Tuning a minibinder against Mini-ribonuclease 3

The starting design is a helical minibinder of 87 residues, with its second and fourth helices lying against Mini-ribonuclease 3 from Bacillota. All structures and binding outcomes here come from computer prediction, and none has been measured in an assay.

Target sequence: MNESGNVLAFIGDAVLSLQVREYLVSKGVSQLSRLQQQSTRFVSASAQAEFMVSLIESDLLNETEVNVYKRGRNAKSKSVAKNADVITYRIATGFEALWGYLYLEGHHKRLDQLWSEFIKKVESQ

Starting binder: GVDELRELIAEFRDILANIGDSEELQERAIDLFGRIEDEYEALAEAGEVDDEVLDLFSAVVEEADDNLGLPEARYYIRRLRRERARQ

On the binder's helix 2, Glu23, Gln26 and Glu27 rest against target Val86, and Ile30 against Ile87 and Arg90. Binder Glu27 and Asp31 form salt bridges with target Arg90, while Glu37 and Glu72 pair with Arg73. Along helix 4, Tyr75 covers target Val66, Arg78 pairs with Asp59, and Arg79 with Glu63. Each step below changes the binder and is compared with the best design so far, initially this one.

Consider leucine 70 to methionine together with arginine 79 to histidine. Predicted affinity for the target drops. Loop residue Leu70 only grazes target Arg73 and Ile87, while Arg79 supplies a salt bridge that a shorter, mostly neutral histidine would struggle to keep. The variant cannot be placed reliably on the target, and either swap could be responsible.

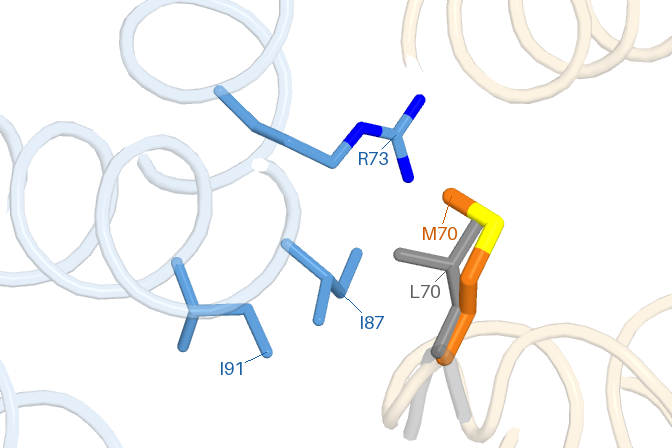
Leucine 70 to methionine near target Arg73, Ile87 and Ile91, with the old side chain gray, the new one orange and target residues blue. Dashes in these pictures mark polar contacts in a single prediction; the text counts only contacts that most of the models share.

Should glycine 69 to asparagine and arginine 74 to leucine be adopted, the target is expected to be held more weakly. The original residues just brush target Ile91 and Glu57 respectively, and the variant's position is uncertain. Glycine may allow a loop shape that asparagine disturbs, but the pair leaves that untested.

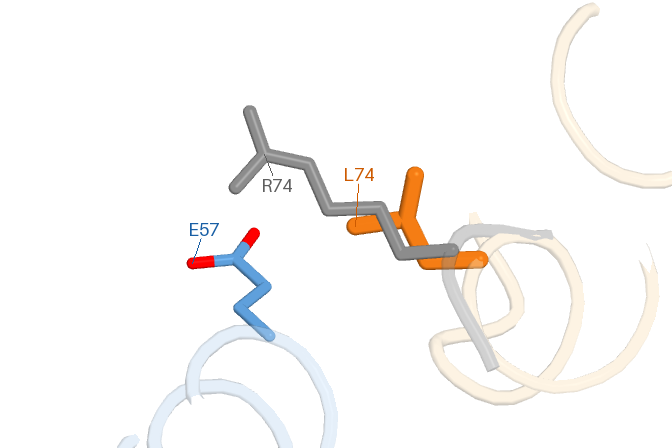
Arginine 74 to leucine beside target Glu57.

The valine 60 to alanine variant, set against the best design so far, is predicted to be an equivalent binder. Neither side chain on helix 3 makes lasting contact with the target. Binder Glu37 stops packing against target Lys70, at no apparent cost.

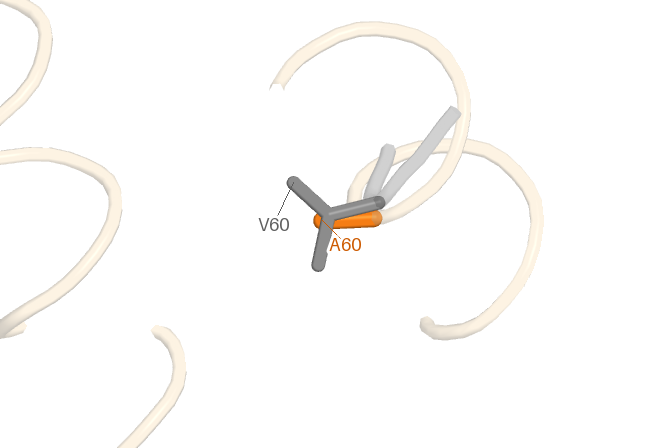
Valine 60 to alanine, with no target residue near enough to draw.

With arginine 79 to phenylalanine, the design is predicted to bind less strongly. The salt bridge to target Glu63 disappears and the ring finds no steady partner. A new bridge from binder Glu41 to target Lys70 does not compensate, which suggests that a positive charge is useful at position 79.

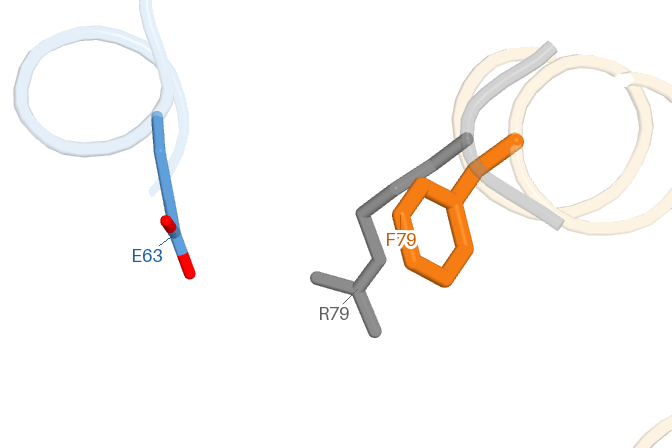
Arginine 79 to phenylalanine beside target Glu63.

For arginine 78 to valine, the computed verdict is destabilizing for binding. Arginine lies against target Asp59, pairs with its charge and donates a hydrogen bond to the backbone of Ile56. The short, nonpolar valine does none of this and seems a poor match for such a polar edge.

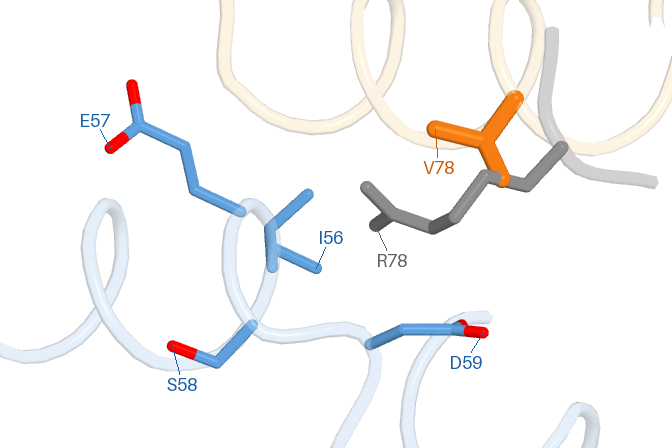
Arginine 78 to valine near target Ile56, Glu57, Ser58 and Asp59.

Take glutamate 27 to glycine with arginine 78 to asparagine. Predicted affinity hardly moves. Gly27 trades a salt bridge for a backbone hydrogen bond to target Arg90, Asn78 only skims Asp59, and binder Leu70 settles against target Ile91. The new contacts may offset the loss of two salt bridges, though the swaps cannot be judged separately. The starting design stays the best so far.

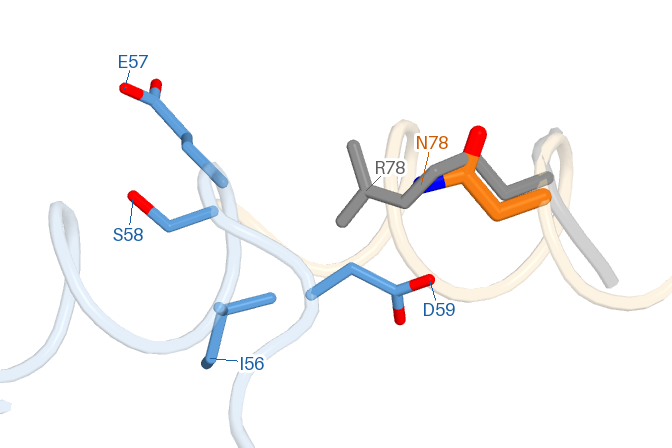
Arginine 78 to asparagine near target Ile56, Glu57, Ser58 and Asp59.

If glutamine 26 to tyrosine is adopted, the modelled hold on the target becomes far weaker. Glutamine fits against target Val86, whereas the tyrosine variant has no dependable bound arrangement. A large, rigid ring may not fit where helix 2 meets the target.

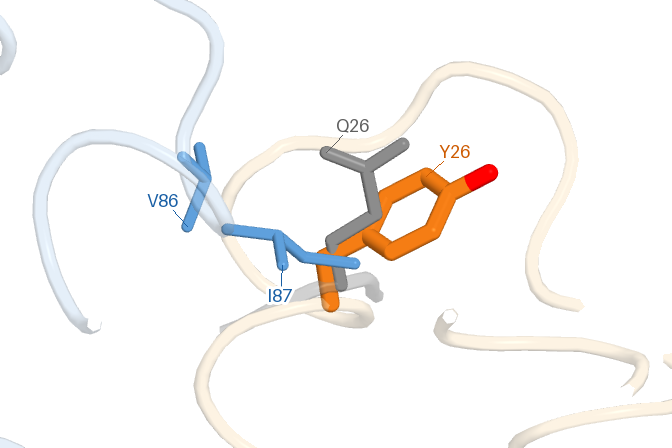
Glutamine 26 to tyrosine beside target Val86 and Ile87.

The phenylalanine 33 to methionine variant is computed to match the best design so far. Both hydrophobic side chains make only glancing contact with target Arg73, so the interface seems to ask little of this helix 2 position.

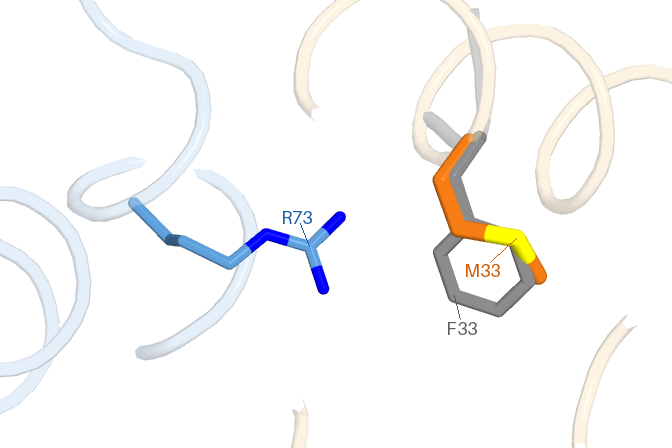
Phenylalanine 33 to methionine beside target Arg73.

With glutamate 23 to proline and proline 71 to alanine, the design is predicted to bind far more strongly. Pro23 touches target Val86 more lightly than glutamate did. In the loop, Pro71 lay against target Val53, Ile56 and Ile91, whereas Ala71 sits against Glu57. Its neighbours adjust: Leu70 now packs against target Ile91, and Glu72 gains a salt bridge to Lys70 while losing a hydrogen bond to Tyr69.

Proline often suits the start of a helix, and alanine may let the loop seat differently, but neither swap can be credited alone. Both are carried forward in the new best design so far.

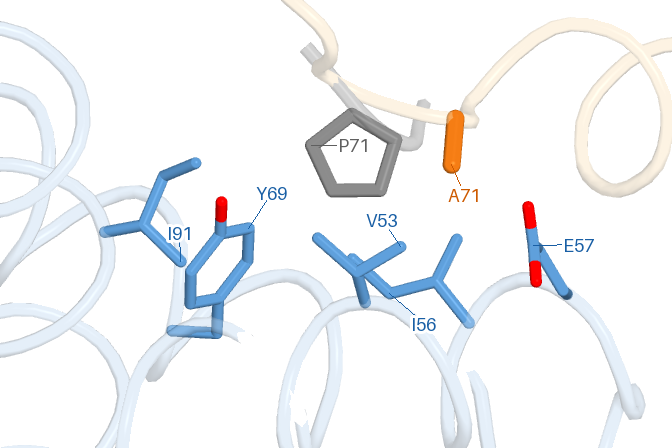
Proline 71 to alanine among target Val53, Ile56, Glu57, Tyr69 and Ile91.

For glutamine 26 to asparagine, the predicted verdict is strongly destabilizing. Gln26 by now lies against both target Val86 and Ile87, and the variant has no trustworthy placement. Asparagine keeps the amide but is one carbon shorter and less suited to a helix. Together with the tyrosine result, this suggests a need for glutamine's particular length and shape.

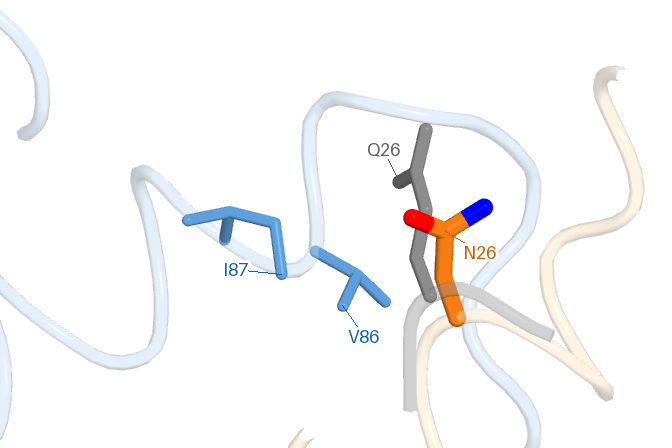
Glutamine 26 to asparagine beside target Val86 and Ile87.

Consider tyrosine 75 to tryptophan. Predicted affinity rises. Both rings rest on target Val66, and the broader indole plausibly covers that hydrophobic spot more fully. Binder Leu70 also gains contact with target Arg73, although Glu83 comes close to the like charge of target Glu63. Trp75 joins the best design so far.

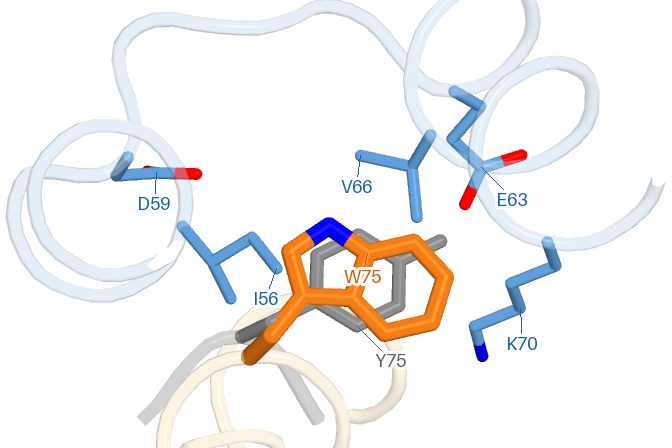
Tyrosine 75 to tryptophan near target Ile56, Asp59, Glu63, Val66 and Lys70.

Should glutamate 27 to serine be adopted, the target is expected to be held less tightly. Glutamate leans on target Val86 and forms a salt bridge with Arg90, while serine offers only a hydrogen bond to Arg90. The lost reach and charge may explain the drop here, although glycine was tolerated in an earlier design alongside another swap.

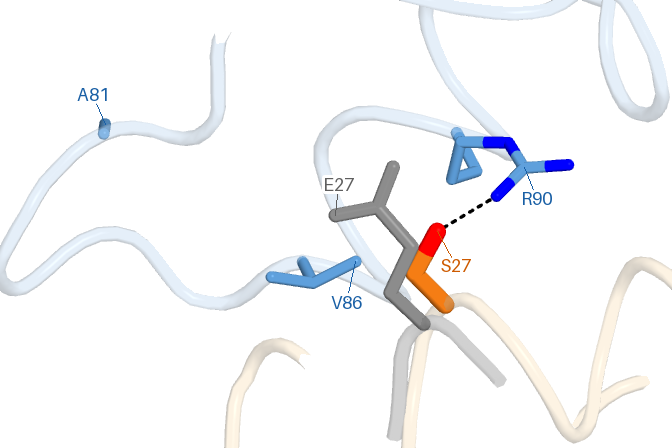
Glutamate 27 to serine near target Ala81, Val86 and Arg90.

The variant combining glutamate 27 to serine with leucine 43 to methionine is a weaker predicted binder than the best design so far. Ser27 again just hydrogen bonds to target Arg90, and position 43 stays clear of the target with either residue. Since serine alone also lowered the prediction, it is the likely cause.

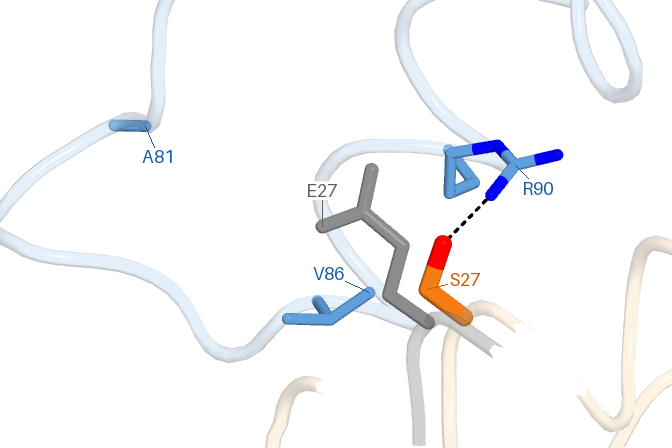
Glutamate 27 to serine near target Ala81, Val86 and Arg90, in the two-swap variant.

With arginine 79 to lysine, the design is predicted to bind about as strongly. Arg79 at this stage simply rests against target Glu63, and lysine keeps that contact while adding a salt bridge. Either long, positive side chain seems to serve, and arginine stays.

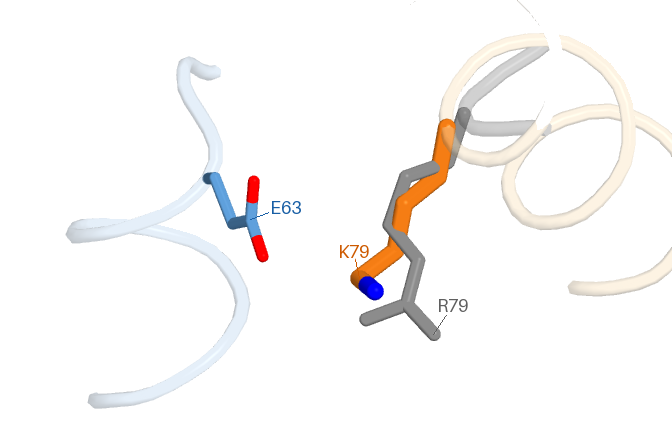
Arginine 79 to lysine beside target Glu63.

For arginine 74 to leucine with isoleucine 77 to leucine, the computed verdict is neutral. Neither original residue on helix 4 holds a steady target contact, and Leu74 merely grazes target Glu57. This hints that Asn69 was the trouble in the earlier pair with Leu74, though the design has changed since. Neither swap is kept.

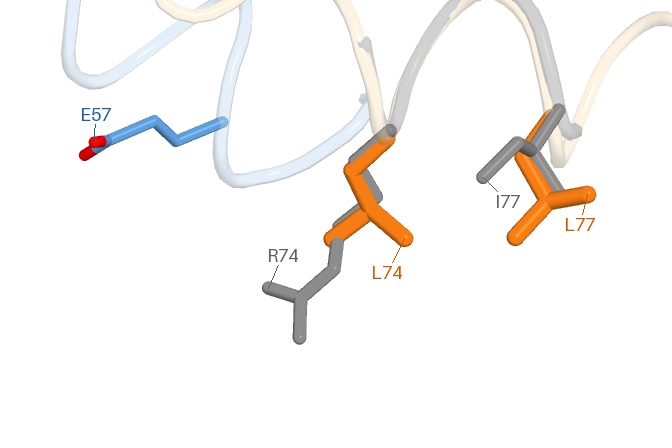
Arginine 74 to leucine and isoleucine 77 to leucine, with target Glu57.

Take glutamine 26 to tryptophan with arginine 78 to asparagine. Predicted affinity falls sharply. Trp26 still lies against target Val86 and Ile87, but binder Leu68 loses Ile87 and Ile30 loses target Arg73. Asn78 gives up arginine's contact with target Asp59 and its backbone hydrogen bond, by now made to Glu57. The earlier results at position 26 make tryptophan the main suspect, but both swaps may contribute.

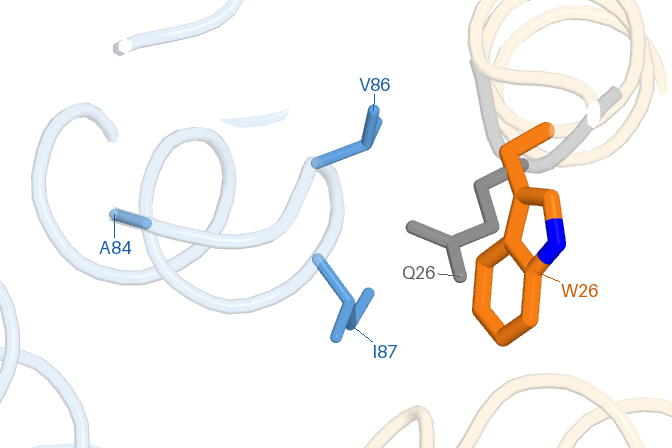
Glutamine 26 to tryptophan near target Ala84, Val86 and Ile87.

If leucine 70 to arginine and tyrosine 76 to isoleucine are adopted, the modelled hold on the target is much weaker. Leu70 sits against target Arg73 and Ile91, where arginine would bring like charges together. Isoleucine cannot make Tyr76's hydrogen bond to target Lys70. The variant has no reliable placement, so both explanations remain guesses.

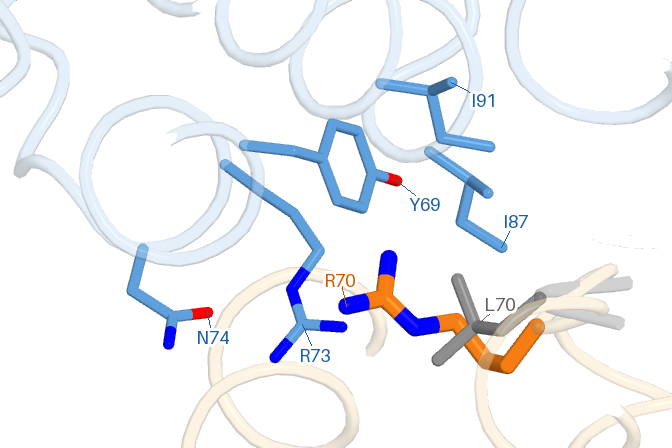
Leucine 70 to arginine among target Tyr69, Arg73, Asn74, Ile87 and Ile91.

The best design overall carries glutamate 23 to proline, proline 71 to alanine and tyrosine 75 to tryptophan. It is predicted to bind far better than the start, with a confidently modelled interface.

Final binder: GVDELRELIAEFRDILANIGDSPELQERAIDLFGRIEDEYEALAEAGEVDDEVLDLFSAVVEEADDNLGLAEARWYIRRLRRERARQ

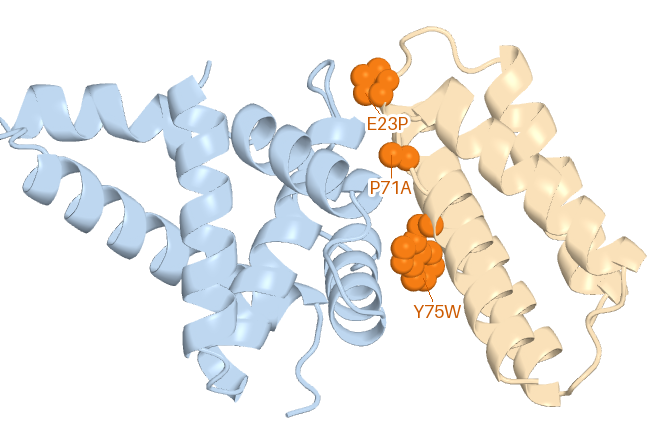
The final complex, with the target pale blue, the binder pale orange and the changed side chains as orange spheres.

Against this target, the predictions favor covering Val86, Ile87 and Ile91 with binder Gln26, Ile30, Leu68 and Leu70, and covering Val66 with a large aromatic at position 75. They favor Pro23 and Ala71 as a pair. The modelled charges are complementary: binder Glu27 and Asp31 face target Arg90, and Glu37 and Glu72 face Lys70 and Arg73, with Tyr76 also hydrogen bonding to Lys70. At the target's acidic edge, binder Arg78 and Arg82 meet Asp59, and arginine or lysine at 79 meets Glu63.

The predictions argue most firmly against replacing binder Gln26 with an aromatic or with asparagine. They also disfavor serine at 27, valine at 78 and phenylalanine at 79, and, on the weaker evidence of paired swaps, disturbing Gly69, Leu70 or Tyr76.